The face of the target that this binder covers is helical and mixed in character: greasy side chains lie among several arginines and lysines, so a partner meets both oil and positive charge. The target is a DNA-binding helix-turn-helix protein from an unclassified Veillonella, and the sequence shown may be one domain of it. The binder is an 81-residue miniprotein that lays two helices against this face. All structures and outcomes here are computed; no laboratory binding data support them.

Target sequence: MGTHLQSMESMPEYEEFCICLGRKIAWVRRCQGLSQKELSKRCGISPSYLAKIEGAKGSLGTSVQVLYLIAKTLQVDVATLVCHDEIDYQRVRMYKIKQRVMGYESNQLH

Starting binder: EEIHHLPGLILILKQEGNKLFIEIDPYDNADKSLVDKLKKLAEEFKKFLKYIDDDDDDLDEAIAIALDIMREVVEEIRAKQ

The predicted pose of the binder on its target:
């Protein structure tokens, strides 16, 4: 029985969505060989702001305007950045379990 | 089966079919706090995986995620040494 598990029967929590969003941005950026400094410069945002977006550190999201600029700069649809599957969310949830148990309050995406 | 030698303990990671096995074998001089955290993490991952159907294709991927995270923890412990 190849049923895809919906680990949550409702929408993911906003924090989970923001973590997945940041990870997806970082993934697409790295696939294009861009550093955070290079992407932030092209988007017109600070490198520290981009780092917060990618790591969900101190911010649980970003503005629609900034998301649009990132997608445009990376030459992908906004949907590419915001469409997450169940495995994406399972990874985030298990990573949060690690952070809670091991005592890492703000684990960082590099 | 993966065997990781850490300060004061051995950590064994393996998957058998659709089940994840995480064994922590501490020596007498092991850091009790670290051992307790590792045992708790293993327990929490096993509880999380029980919500996934045994015959679901996602179970294998979820177990792979758990193993990857355990490998990250091993590297973080080694980096502190």

In the starting model, the binder's first helix supplies K37, K40, L41, E44, F45 and F48, which lie along the target's M94, I97, K98, V101 and M102. Its second helix supplies D58, E61, I65, I69, E72, V73 and E76, which reach I87, R91, M94, K98, M102 and Y104. Each variant below is built on the template, meaning the best design so far, and replaces it only if predicted to bind better.

## Positions 41, 45, 57 and 68

The substitutions are L41->D, F45->L, D57->N and D68->N. In the template, binder L41 sits against target I97, K98, V101 and M102, and F45 covers M94 and I97. D57 has no steady partner, and D68 only grazes R91. Predicted affinity decreases by a large margin, and the model no longer settles on a trustworthy arrangement. The charge that L41->D places among greasy target residues is a likely cause, but the four changes cannot be separated. The template stands.

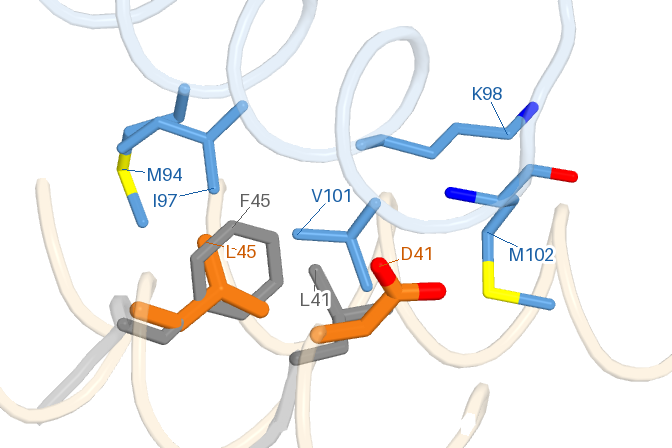
L41->D and F45->L near target M94, I97, K98, V101 and M102, with the old side chains gray, the new ones orange and the target's residues blue. Each close-up shows one of several predicted models, with close polar atoms joined by dashes; the text goes by what most predictions agree on, which may be fewer bonds.

## Positions 56, 65, 66 and 76

This variant carries D56->F, I65->L, A66->P and E76->Y, all on the second helix. D56 has no steady contact, I65 rests on target R91 and M94, and A66 lies at the edge of M94. E76 forms a salt bridge with K98 and a hydrogen bond to Y104. The calculation strongly disfavors the set, again without a reliable pose. Proline inside a helix and the lost negative charge at 76 are both plausible culprits; neither is isolated. The template is kept.

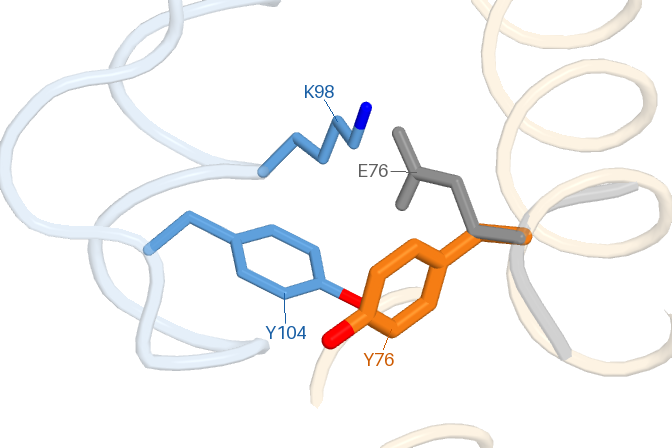
E76->Y beside target K98 and Y104.

## Positions 48 and 55

Here F48->Y is paired with D55->E. Binder F48 touches target Q90, R93, M94 and I97, while D55 sits in a loop with no steady contact. Predicted affinity is essentially unchanged, so the template stays. Y48 still covers R93, M94 and I97; it gives up Q90, which I65 now reaches, and E76 loses its hydrogen bond to Y104. Tyrosine keeps the aromatic ring of phenylalanine, which probably explains why so little changes.

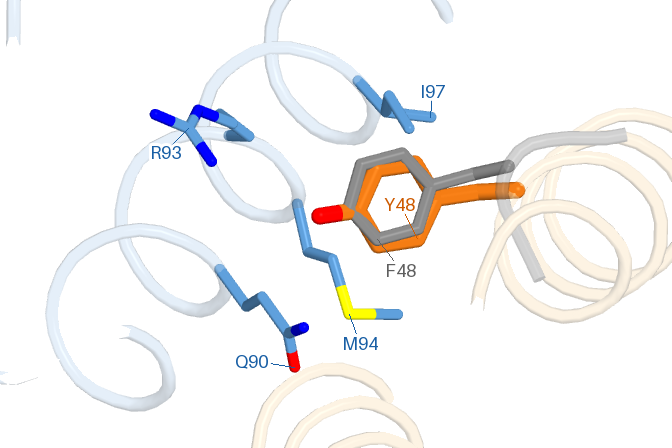
F48->Y against target Q90, R93, M94 and I97.

## Positions 37, 44, 48 and 61

Four substitutions come together: K37->L, E44->D, F48->L and E61->I. K37 lies on target M102, and E44 touches I97 while pairing with R100. F48 covers Q90, R93, M94 and I97, and E61 meets I87. The prediction barely moves, and the template remains. L37 adds V101 to its contact with M102, L48 loses only Q90, and I61 stays on I87. D44 keeps I97 but not the salt bridge with R100, perhaps because aspartate is shorter. Gains elsewhere, such as I65 reaching W27 and I87, may offset that loss.

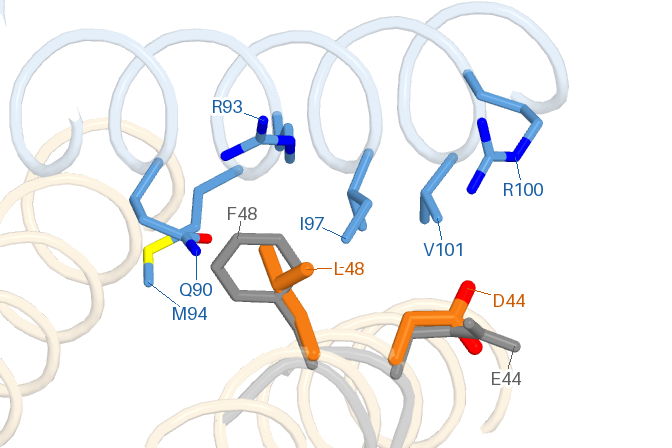
F48->L and E44->D near target Q90, R93, M94, I97, R100 and V101.

## Positions 48 and 51

The next variant combines F48->V with Y51->E. F48 has the same four target neighbors as before, and Y51 has no steady contact. This pair is predicted to bind better and becomes the new template. V48 is smaller and keeps only R93 and M94, while E51 forms a salt bridge with R93. D68 also pairs with R30, and I65 reaches I87, although E44 loses R100. The added negative charge facing arginine is a reasonable explanation, but the two substitutions are not tested apart.

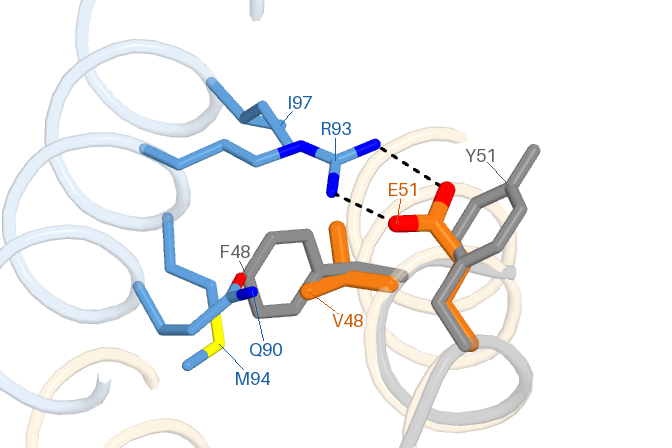
F48->V and Y51->E with target Q90, R93, M94 and I97.

## Positions 58, 61 and 73

All three substitutions, D58->M, E61->Q and V73->T, fall on the second helix. D58 and E61 both lie against target I87, and V73 touches K98 and M102. Predicted affinity increases, and the variant is carried forward as the template. M58 now covers E86 as well as I87, Q61 stays on I87, and T73 keeps M102 but leaves K98. Exchanging the charge at 58 for a longer, greasy side chain probably suits I87, though the gain belongs to the set.

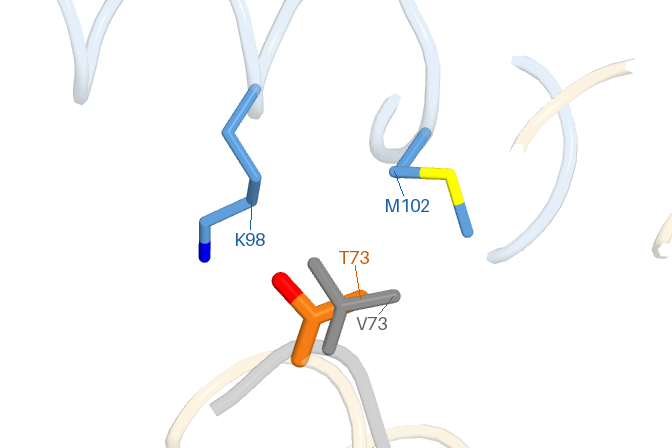
V73->T beside target K98 and M102.

## Positions 64 and 72

A64->M and E72->A are tried together. A64 lightly meets target W27, whereas E72 in the current template forms salt bridges with R23, R30 and K98. The variant is predicted to bind much worse, and the template holds. M64 gains a fuller contact with W27, but A72 merely brushes R30. Losing a negative charge that faces three positive residues is the likelier reason, with the caveat that A64->M changes too.

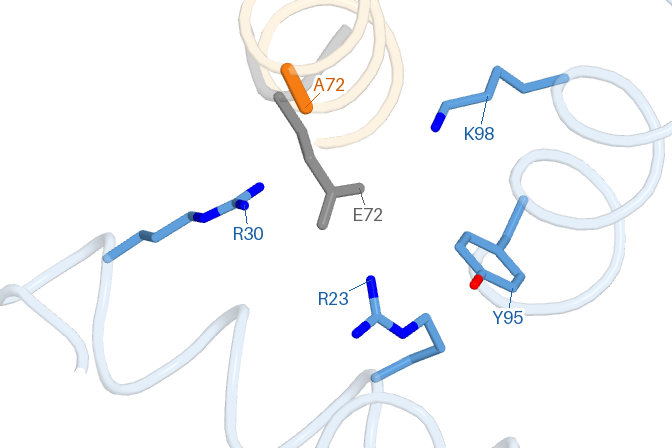
E72->A among target R23, R30, Y95 and K98.

## Positions 37 and 45

This variant makes K37->M and F45->W. K37 rests on target M102, and F45 on M94 and I97. The calculation disfavors the pair, so the template does not change. Yet the contacts look healthy: M37 stays on M102, and W45 keeps both neighbors while its side chain adds a hydrogen bond to the backbone of M94. T73 also regains K98. The listed contacts do not explain the drop.

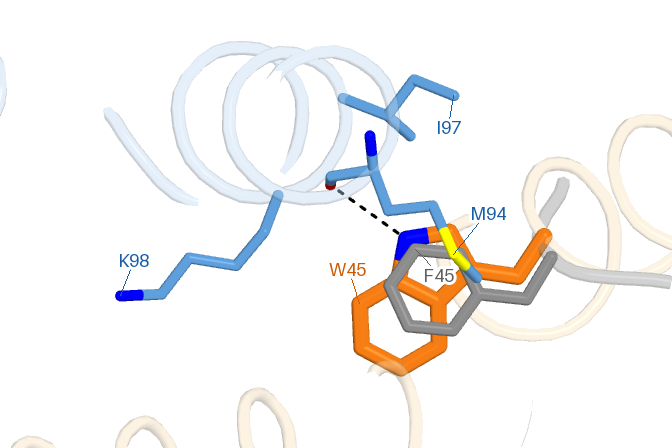
F45->W next to target M94, I97 and K98.

## Positions 37 and 68

K37->L returns, now with D68->A. K37 still lies on target M102; D68 touches W27 and R30 and forms a salt bridge with R30. Predicted affinity falls steeply, and the template is retained. L37 covers V101 and M102, while A68 keeps W27 but loses R30 altogether. The missing charge pair is the natural suspect, since K37->L sat in an earlier, roughly neutral set, albeit on a different template.

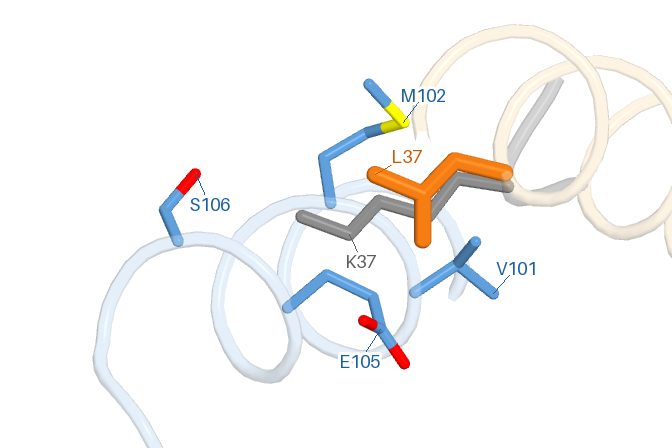
K37->L with target V101, M102, E105 and S106.

## Positions 33, 41, 45 and 66

The substitutions are S33->L, L41->G, F45->Y and A66->D. S33 has no steady partner. L41 covers target I97 and K98, F45 covers M94 and I97, and A66 skims M94. The set is strongly disfavored by the calculation, and no dependable pose emerges, so the template stays. Glycine has no side chain to fill the space left by L41, which may matter most, but the variant cannot show that.

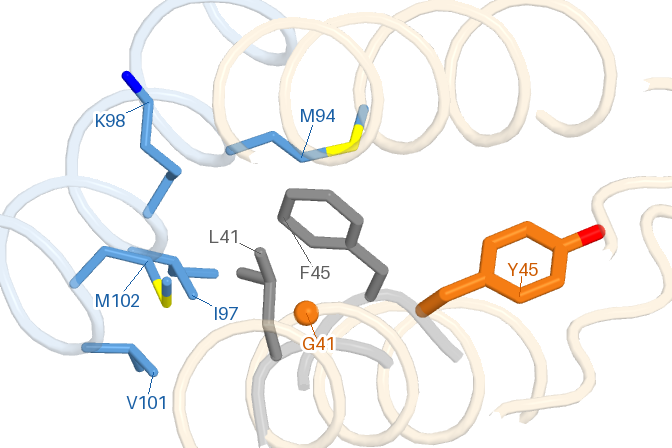
L41->G and F45->Y around target M94, I97, K98, V101 and M102.

## Positions 37, 45, 65 and 72

K37->E, F45->N, I65->F and E72->Y are made at once. K37 touches target M102, F45 touches M94 and I97, and I65 nestles among W27, I87, R91 and M94. E72 pairs with R23, R30 and K98. The result is a large predicted loss with no convincing placement, and the template survives. Polar asparagine at a greasy site and the missing charge at 72 both fit that result; which matters more is unknown.

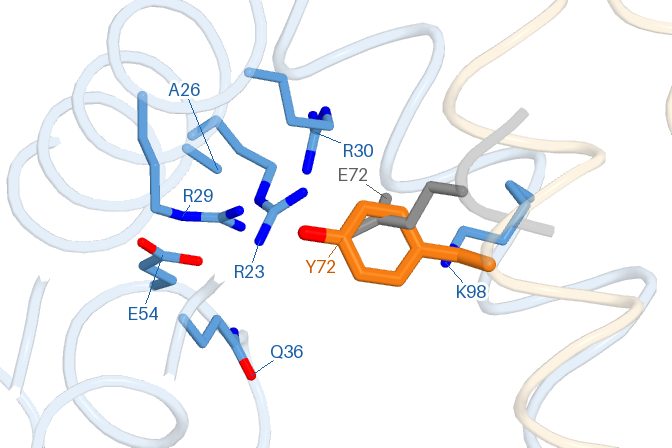
E72->Y near target R23, A26, R29, R30, Q36, E54 and K98.

## Positions 58 and 62

M58->F is joined by A62->S. M58 lies on target E86 and I87, and A62 lightly meets I87 and M94. Predicted affinity holds steady, and the template is unchanged. F58 keeps both neighbors and adds Q90, to which S62 forms a hydrogen bond. I65 moves onto Q90 but off W27. Phenylalanine is also large and greasy, which probably lets it stand in for methionine here.

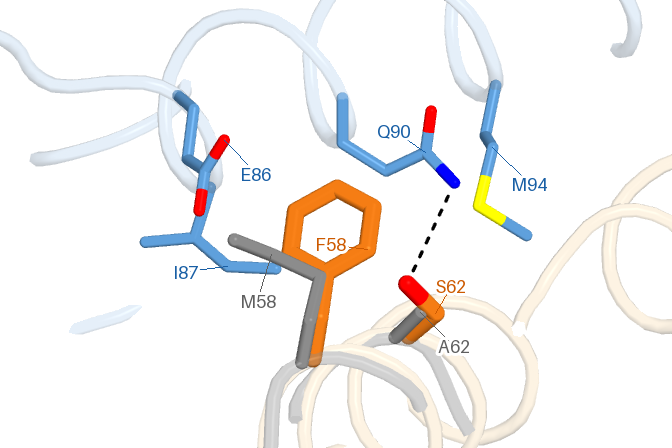
M58->F and A62->S near target E86, I87, Q90 and M94.

## Positions 48, 61 and 69

This variant reverses an earlier change with V48->F and adds Q61->D and I69->N. V48 covers target R93 and M94, Q61 meets I87, and I69 rests on M94, Y95 and K98. It is predicted to bind worse, leaving the template in place. F48 recovers Q90 and I97, and D61 stays on I87, but N69 keeps only K98. A polar side chain at 69 is the probable weakness, though all three changes arrive together.

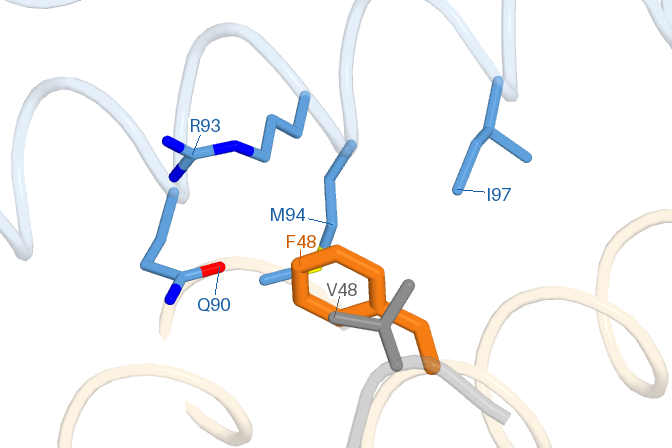
V48->F against target Q90, R93, M94 and I97.

## Positions 65, 68 and 72

I65->Y, D68->N and E72->D are combined. I65 touches target W27, I87, R91 and M94; D68 pairs with R30 and also touches W27; E72 pairs with R23, R30 and K98. The calculation disfavors the variant heavily, and the template persists. Y65 loses I87, N68 keeps only W27, and D72 pairs with R30 alone. Weakened charge pairing probably contributes, even though Q61 gains a hydrogen bond to R91.

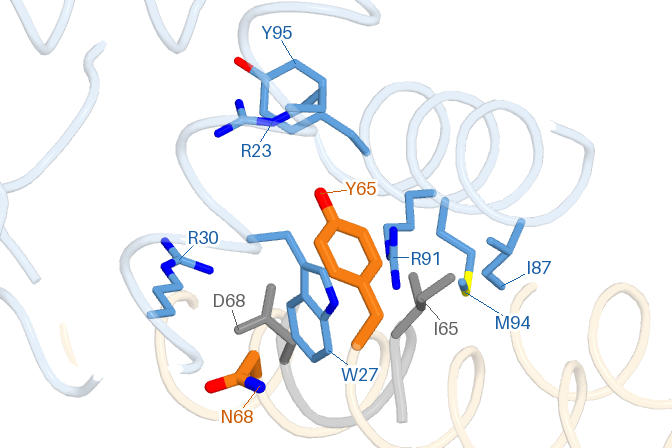
I65->Y and D68->N with target R23, W27, R30, I87, R91, M94 and Y95.

## Positions 21, 45, 53 and 69

The substitutions are F21->I, F45->L, D53->P and I69->L. F21 and D53 have no steady target contact. F45 lies on target M94 and I97, and I69 on M94, Y95 and K98. Predicted affinity increases, and this variant becomes the template. L45 retains M94 but not I97, L69 keeps all three neighbors, and E75 pairs with R30 as E72 gives up its own salt bridge there. Leucine keeps both contact sites greasy, but the contacts do not show which change brings the gain.

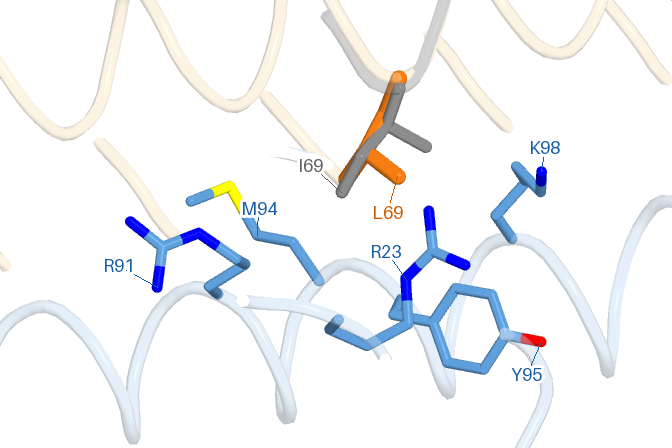
I69->L among target R23, R91, M94, Y95 and K98.

## Positions 64, 68 and 75

A64->V, D68->I and E75->A are introduced together. A64 grazes target W27, D68 touches W27 and pairs with R30, and E75 also pairs with R30. Predicted affinity drops sharply, so the template is not replaced. I68 stays on W27, but V64 and A75 have no steady contact. With two negative partners of R30 removed at once, lost charge pairing is the likeliest reason. L38, I52 and I65 each lose a contact too.

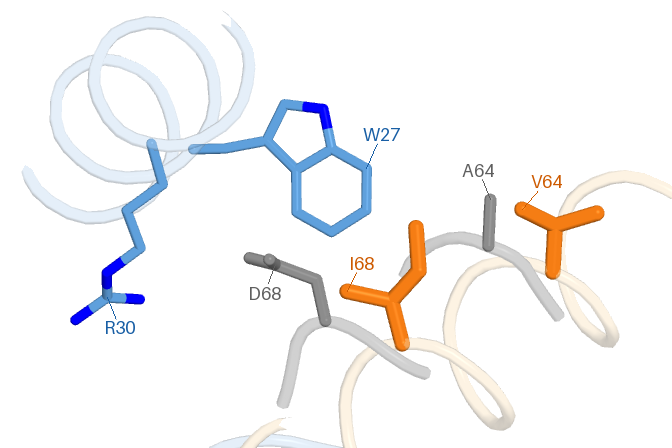
D68->I and A64->V near target W27 and R30.

## The best design

The best design is the variant carrying F21->I, F45->L, D53->P and I69->L on top of the two earlier accepted sets. It is predicted to bind far better than the starting binder, with a confident modelled interface. Whether it binds in reality is unknown.

Best design: EEIHHLPGLILILKQEGNKLIIEIDPYDNADKSLVDKLKKLAEELKKVLKEIPDDDDMLDQAIAIALDLMRETVEEIRAKQ

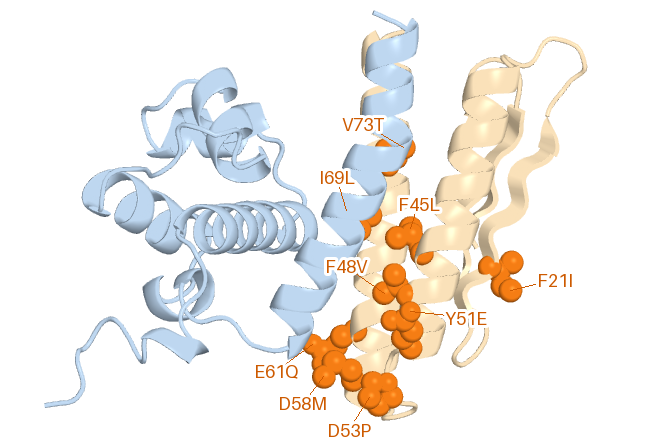
The whole complex, with the target pale blue, the binder pale orange and the side chains that differ from the start shown as orange spheres.

## What this target wants from a binder

The predictions favor a greasy strip flanked by negative charge. On the first helix, L41 lies against target I97, K98 and M102; aspartate and glycine there appear only in variants that collapse. Position 45 favors a greasy side chain on M94: leucine sits in the best design, while tryptophan, tyrosine and asparagine occur only in losing sets. Position 48 is more forgiving, with valine, leucine, tyrosine and phenylalanine all modelled against R93 and M94.

On the second helix, I65 meets W27, I87, R91 and M94, and its replacements by leucine, phenylalanine or tyrosine all come in heavily losing sets. Position 69 favors isoleucine or leucine over asparagine, and 58 accepts methionine or phenylalanine near I87.

Acidic residues answer the target's positive charge: E51 at R93, D68 and E75 at R30, E72 at R23 and K98, and E76 at K98. Every variant that changes D68 or E72 is predicted to be much worse, even with asparagine at 68 or the shorter aspartate at 72, though always alongside other changes. K37, on M102, shows no clear benefit from leucine, methionine or glutamate.

The predictions therefore advise against putting charge or polar groups into the greasy strip, or trading away the acids that face R23, R30 and K98. Because most substitutions were tested in groups, testing them singly would make these lessons firmer.